Editing a minibinder against an HNH endonuclease domain

The target is an HNH endonuclease domain protein, possibly a single domain of it.

Target sequence: MLRKFCRCGKIISQELKMCPECQAKYDNRIKTVDNKEAYKRYKANRKDFKEQKFYSSREWIFTRDVVKQRDNGICKLCESKDKLSFVDNVHHIEELKDNWSKRTNMDNLICLCDRCHYYVHKKYKKSIADKKEMQEKLRELLKG

The starting binder has 64 residues, forming two helices and a tail: DEDERYRRMFERAFRRAIRRYIERRGLSPEEAEEVERRFSKKAPRMFRQYRRHFRRKRKRGRWY

A model of the two together, with the target as the first chain:
């Protein structure tokens, strides 16, 4: 039977949009926002659904496995620091929300462990300049 | 098969890690030999952890 990941990481049936816990949080948020805020949430949730569908797709699973083979199953950022750490995430350097067309581009994908994945996302959220700097560093790691 | 694929991936990652360690530190041939010896003693255990990690991640990302 087909399964997929919820954004929180839980495995759910492919026909579901989110796990029961995330669904409950979503429902509660809808009740508390005005019309403009509700519209903004609606649009954001549609993007989340599109991404959830992609992450459970055969297209992604195949691409993810190919990237893991390219990177020998290790975190490339840890490798750059002379540490051997096992991959937990195949990270999109340009995020899906920012560039959908590169969702399966090998040059836009890099293996990271959970700790480095968290660190990279902190950099992405800090500022536009920090995000661009981190993205260039990750691209440089793919070169060698 | 899949176990052989994991072994080759591990061996590439492992050799690359040793080479990078030696190069970045400018180790002498004698020092490099000692580093290689230490890493080689740990390789079997590290490979088992590596293989186990991938099997767990594959199950999380795949249907039964």

The site centres on target residues Gln69 to Asp88, mixing charged side chains with the nonpolar Ile74, Leu84, Phe86 and Val87, and extends to a helix carrying Arg64. All structures and binding outcomes here are computed predictions, not laboratory measurements. Each mutant is built on and compared with the reference, the best design so far.

Q: Binder Trp63, in the tail, has no steady target contact. Would you estimate that p.Trp63Phe strengthens, weakens or preserves binding?

A: Preserves it, by this estimate. Phe63 rests against target Arg64, apparently to little effect. The reference stays.

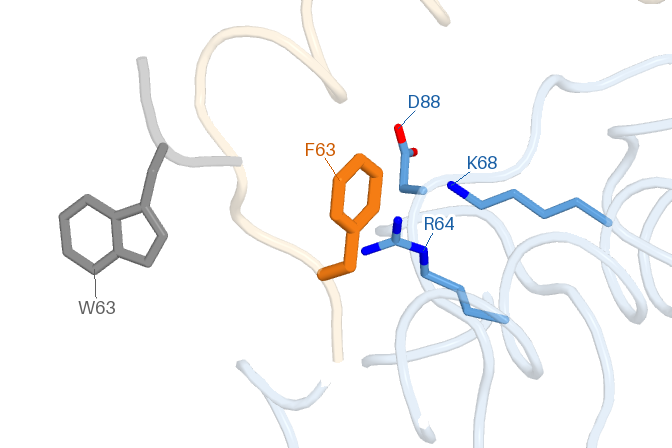
p.Trp63Phe near target Arg64, Lys68 and Asp88, with the old binder overlaid on the new pose, the old side chain gray, the new one orange and target residues blue. Only one of the repeated predictions is pictured each time, with dashes for its possible hydrogen bonds; the description keeps to bonds found in a majority of the models.

Q: Binder Phe14, in the first helix, makes no lasting contact with the target. Does p.Phe14Tyr help or hurt?

A: It helps, in the prediction. Tyr14 lies against target Leu84, so the slightly longer aromatic side chain probably covers more nonpolar surface. This mutant becomes the reference.

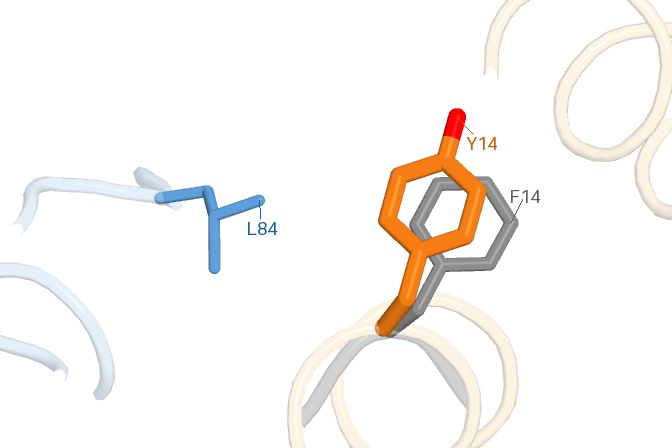
p.Phe14Tyr beside target Leu84.

Q: Binder Arg20, in the first helix, touches target Glu79 and hydrogen-bonds to its backbone. With p.Arg20Leu, would the complex be more or less stable?

A: More stable, as modelled. Leu20 still leans on Glu79, while binder Arg24 takes over the backbone hydrogen bond and also meets target Ser80. Leucine suits a helix and may leave Arg24 room to settle. The edit is kept.

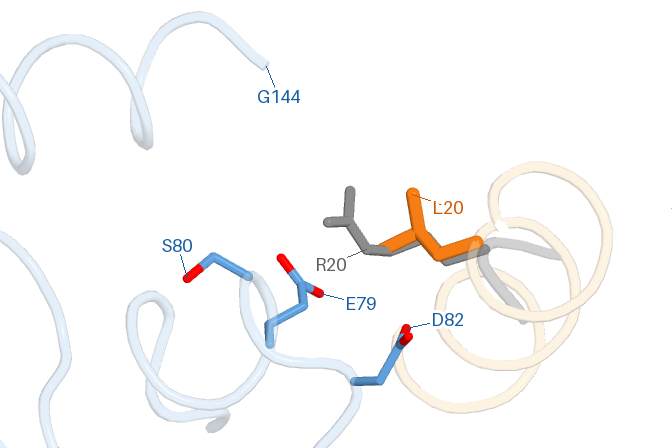
p.Arg20Leu with target Glu79, Ser80 and Asp82.

Q: Binder Ala17, in the first helix, has no consistent partner on the target. Is p.Ala17His worth pursuing?

A: Yes, it is predicted to bind better. His17 sits against target Lys83 and Leu84, likely filling space that alanine leaves empty. It joins the reference.

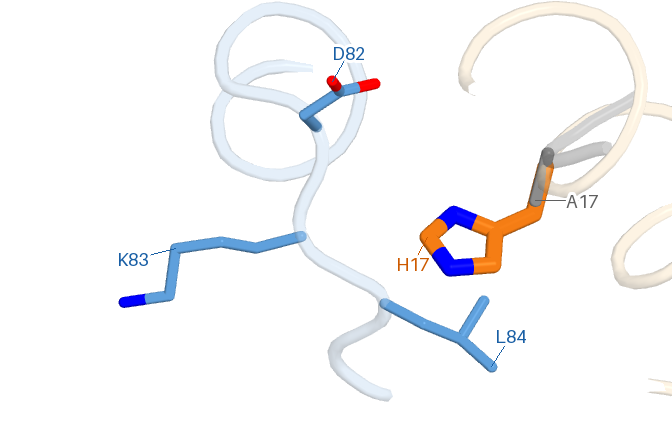
p.Ala17His with target Asp82, Lys83 and Leu84.

Q: In the binder's first helix, Met9 contacts target Gln69 and Asn72. Binder Arg16 forms a salt bridge with target Glu79 and a hydrogen bond to the Gly144 backbone, though it lies near the like-charged Lys76. What is your verdict on p.Met9Arg with p.Arg16Met?

A: A major hindrance to predicted binding. Arg9 only grazes Asn72, and Met16 scarcely reaches Glu79. Binder Phe54 gains contact with target Phe86 as binder Gln49 loses it. Losing methionine's packing, arginine's polar bonds or both could explain the drop; the edits are not tested separately. Neither is kept.

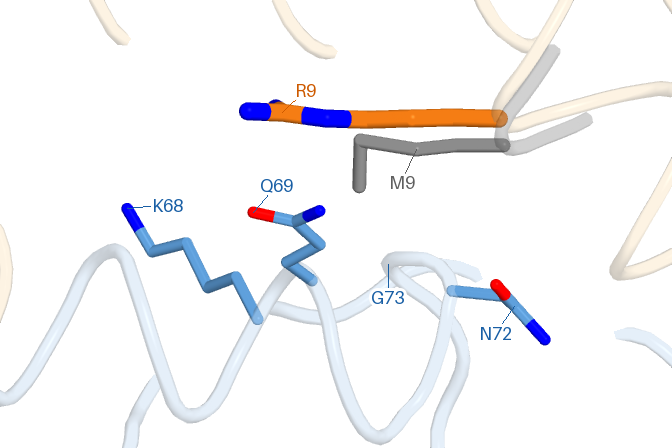
p.Met9Arg with target Lys68, Gln69, Asn72 and Gly73.

Q: Binder Phe54, in the second helix, covers target Gly73 and Val87. Binder Trp63 now touches target Arg64 and makes a backbone hydrogen bond to it. What happens to binding with p.Phe54Met plus p.Trp63Phe?

A: It improves, by this prediction. Met54 keeps the same partners, while Phe63 only brushes Arg64. Binder Tyr50 gains packing on target Gly73, and binder Arg62 on target Ile61. Flexible methionine may fit better, since p.Trp63Phe alone made little difference earlier, but that was on another reference and the credit remains uncertain. Both edits carry forward.

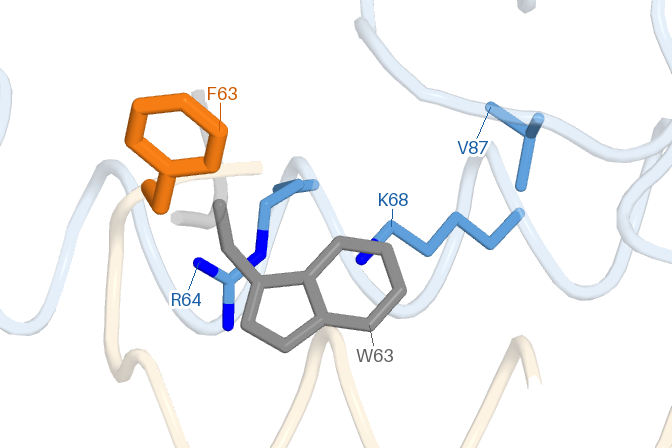
p.Trp63Phe with target Arg64, Lys68 and Val87.

Q: Binder Tyr64, at the tail's tip, skims target Trp60 and Asp88. Does p.Tyr64Leu strengthen, weaken or preserve binding, in your estimate?

A: Preserves it, as computed. Leu64 settles on target Tyr55, but binder Gln49 leaves target Phe86 and binder Arg62 leaves target Ile61. The gain and losses may cancel. The reference stands.

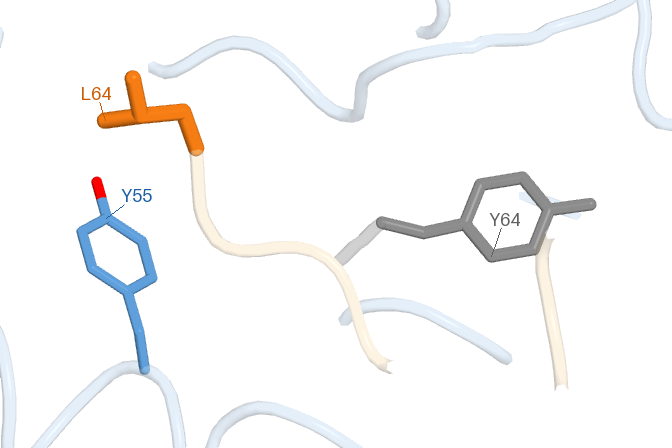
p.Tyr64Leu beside target Tyr55, with the old binder overlaid on the new pose.

Q: Binder Glu23, in the first helix, holds no steady contact with the target. Does p.Glu23Arg help or hurt?

A: Neither, in the prediction. Arg23 finds no regular partner either, which probably explains why reversing the charge matters so little. Glu23 stays.

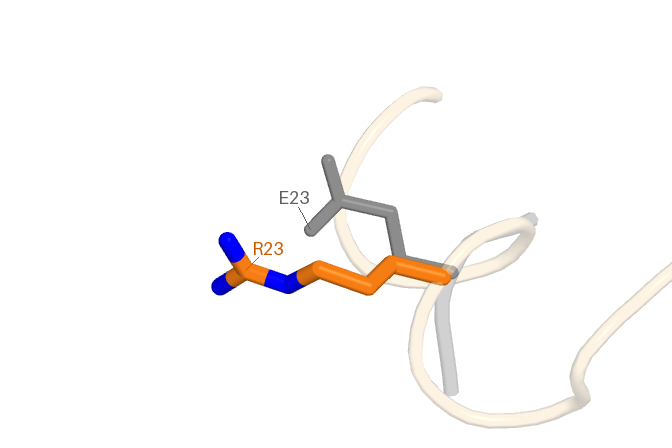
p.Glu23Arg, with no target residue near enough to draw.

Q: Binder Arg12, in the first helix, hydrogen-bonds to target Asn72. Would p.Arg12Asn make the complex more or less stable?

A: About equally stable, as modelled. The shorter Asn12 hardly reaches Asn72, and binder Gln49 and Arg62 lose their packing on target Phe86 and Ile61. These contacts all seem dispensable. The reference is unchanged.

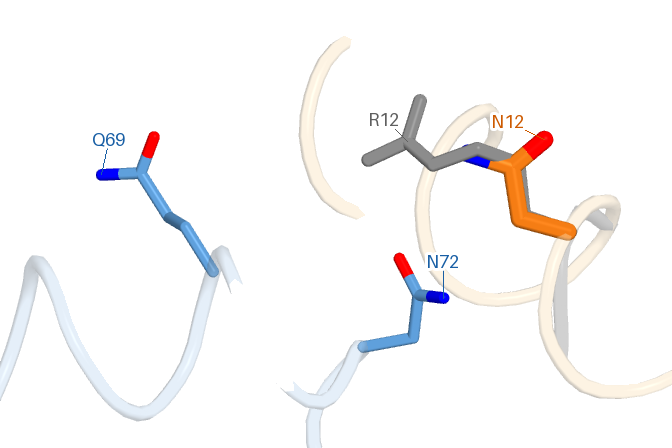
p.Arg12Asn with target Gln69 and Asn72.

Q: Binder Tyr50, in the second helix, lies against target Gly73 and Phe86 and hydrogen-bonds to the Asn72 backbone. Is p.Tyr50Leu worth pursuing?

A: No, it is predicted to bind far worse. Leu50 retains only Phe86, and binder Arg62 slips off target Ile61. Glycine leaves the target's backbone exposed, and a flat ring plausibly covers it better than branched leucine can. The hydrogen bond also disappears. Tyr50 stays.

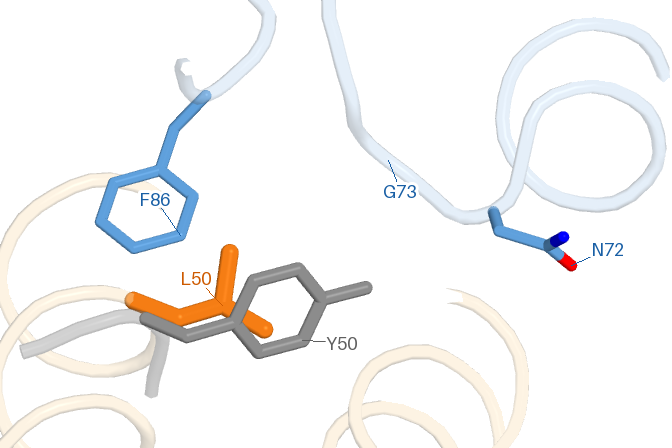
p.Tyr50Leu with target Asn72, Gly73 and Phe86.

Q: Binder Tyr21, in the first helix, just brushes target Asp82. Is p.Tyr21Ile a help, a hindrance or neither?

A: Neither, really, for predicted binding. Ile21 and binder His17 now press against Asp82, while binder Arg24 stops packing there and binder Arg62 leaves target Ile61. Contacts seem merely redistributed, and the edit is not kept.

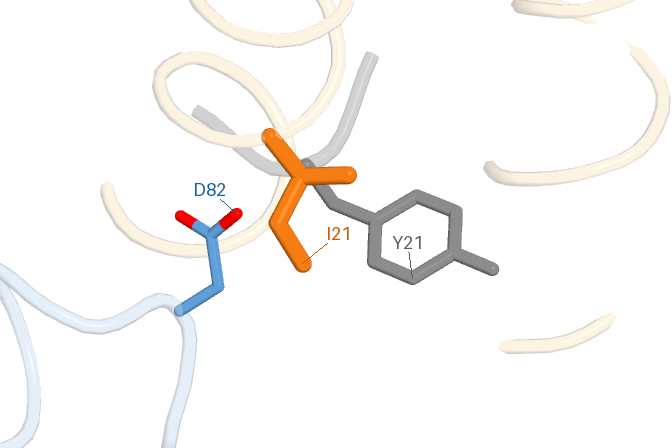
p.Tyr21Ile beside target Asp82.

Q: Binder Arg62, in the tail, rests on target Tyr55 and Ile61. What happens to binding if we go with p.Arg62Tyr?

A: Nothing much, by this prediction. Tyr62 makes only glancing contact with target Tyr55 and Arg64, suggesting that close packing here contributes little. The reference stays.

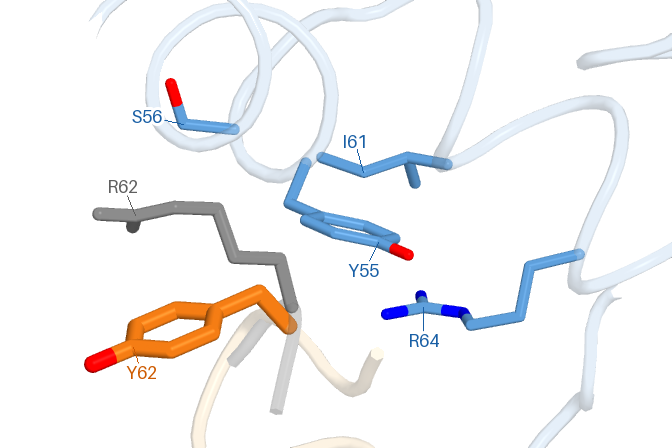
p.Arg62Tyr with target Tyr55, Ser56, Ile61 and Arg64.

Q: Binder Glu23 lacks a steady partner, while binder Tyr50 bonds to the target's Asn72 backbone and covers Gly73 and Phe86. Would you estimate that p.Glu23Arg with p.Tyr50Phe strengthens, weakens or preserves binding?

A: Preserves it, by this estimate. Arg23 again finds no partner. Phe50 loses the hydrogen bond but still covers Gly73 and Phe86. Since p.Glu23Arg alone is neutral and leucine at 50 fares badly, the ring appears to matter more than the hydroxyl. Neither edit is adopted.

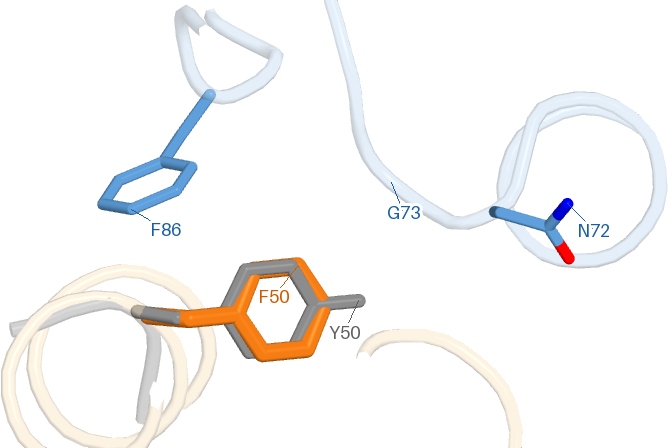
p.Tyr50Phe with target Asn72, Gly73 and Phe86.

Q: In the binder's first helix, Arg12 hydrogen-bonds to target Asn72, and Arg25 forms a salt bridge with target Asp82. Does p.Arg12Asn with p.Arg25His help or hurt?

A: Neither, as computed. Asn12 again only grazes Asn72, and His25 hydrogen-bonds to Asp82. A polar bond may suffice there, with binder Arg24 nearby to supply charge. The reference stands.

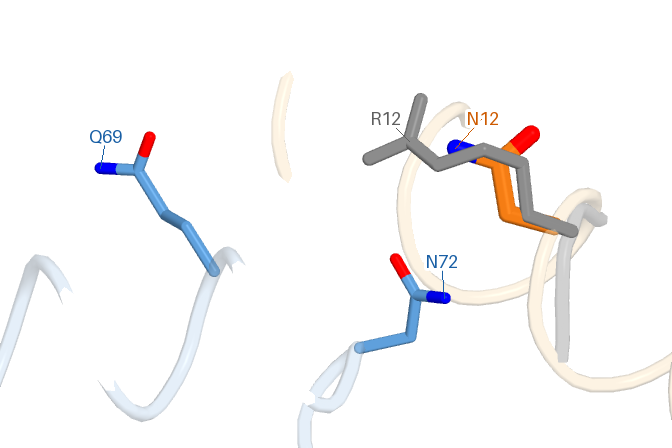
p.Arg12Asn with target Gln69 and Asn72.

Q: Binder Tyr21 skims target Asp82. Binder Arg24, a turn along the helix, forms a salt bridge with Asp82, touches it and target Ser80, and bonds to the Glu79 backbone. With p.Tyr21Phe and p.Arg24His, would the complex be more or less stable?

A: About equally stable, in the model. Phe21 has no steady contact, while His24 touches and hydrogen-bonds to Asp82. Binder Leu20 and Arg62 lose their packing on target Glu79 and Ile61, and binder Phe63 gains some on target Arg64. Keeping a polar partner for Asp82 may be enough, though the contacts do not fully explain this tolerance. Neither edit carries forward.

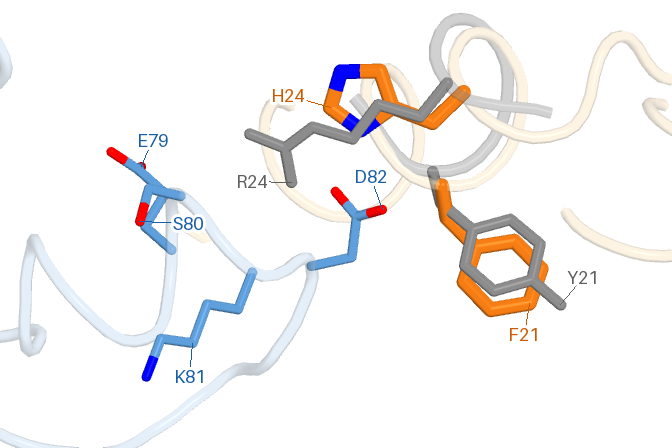
p.Arg24His and p.Tyr21Phe with target Glu79, Ser80, Lys81 and Asp82.

Q: Binder His17 sits against target Lys83 and Leu84. Is p.His17Tyr worth pursuing?

A: Not for binding, which is predicted to be roughly unchanged. Tyr17 keeps both partners, though binder Gln49 loses target Phe86. Either ring seems to fill the space. His17 stays.

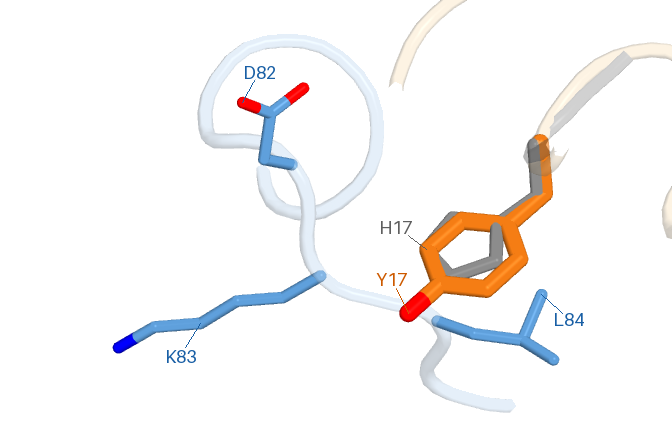
p.His17Tyr with target Asp82, Lys83 and Leu84.

Q: Binder Arg5, early in the first helix, scarcely touches target Gln69. Could you give me your verdict on p.Arg5Tyr?

A: Neither help nor hindrance, in the prediction. Tyr5 is just as loosely engaged with Gln69, and binder Gln49 loses target Phe86. The position is probably too peripheral to matter much. The reference stays.

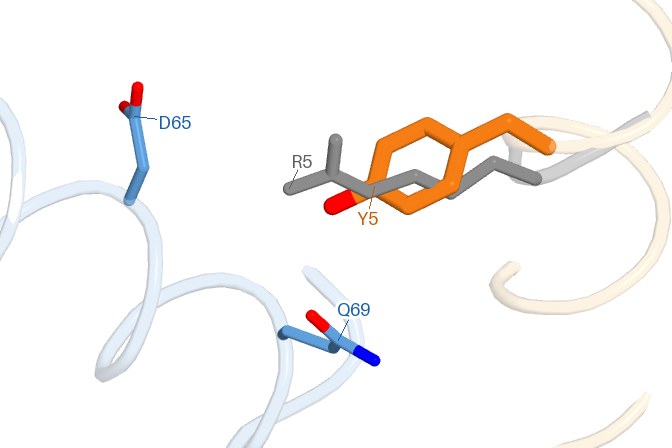
p.Arg5Tyr with target Asp65 and Gln69.

The best design overall carries p.Phe14Tyr, p.Ala17His, p.Arg20Leu, p.Phe54Met and p.Trp63Phe. It is predicted to bind far better than the start, with a confidently modelled interface.

Final sequence: DEDERYRRMFERAYRRHIRLYIERRGLSPEEAEEVERRFSKKAPRMFRQYRRHMRRKRKRGRFY

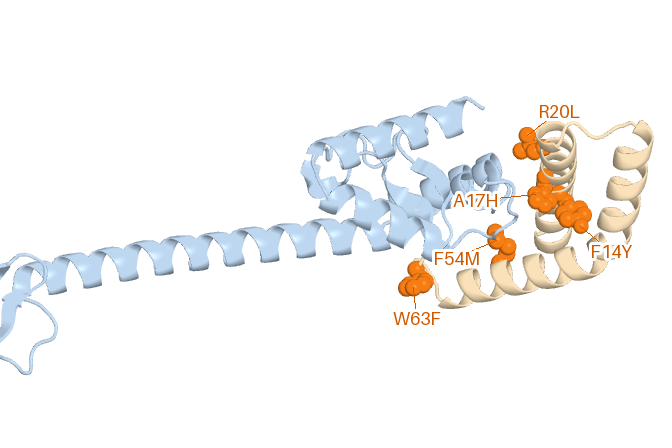
The final complex, with the target pale blue, the binder pale orange and side chains that differ from the start as orange spheres.

Q: What does this target want from a binder?

A: The predictions favor close packing from both helices. Binder position 50 needs an aromatic ring, tyrosine or phenylalanine, over target Gly73 and Phe86. Methionine at 54 sits well on target Gly73 and Val87, though its benefit is not isolated. Around target Lys83 and Leu84, the favored binder residues are tyrosine at 14 and histidine or tyrosine at 17, while leucine beats arginine at 20, beside target Glu79.

Polar partners complete the modelled interface. Binder Arg16 pairs with target Glu79, and arginine or histidine at 24 and 25 meets target Asp82. Binder His53 and Lys57 engage target Asp88, though neither is tested. The single edits at binder positions 5, 12, 21, 23 and 62 to 64 make little predicted difference. The predictions argue against leucine at 50, and against replacing binder Met9 and Arg16 together with arginine and methionine.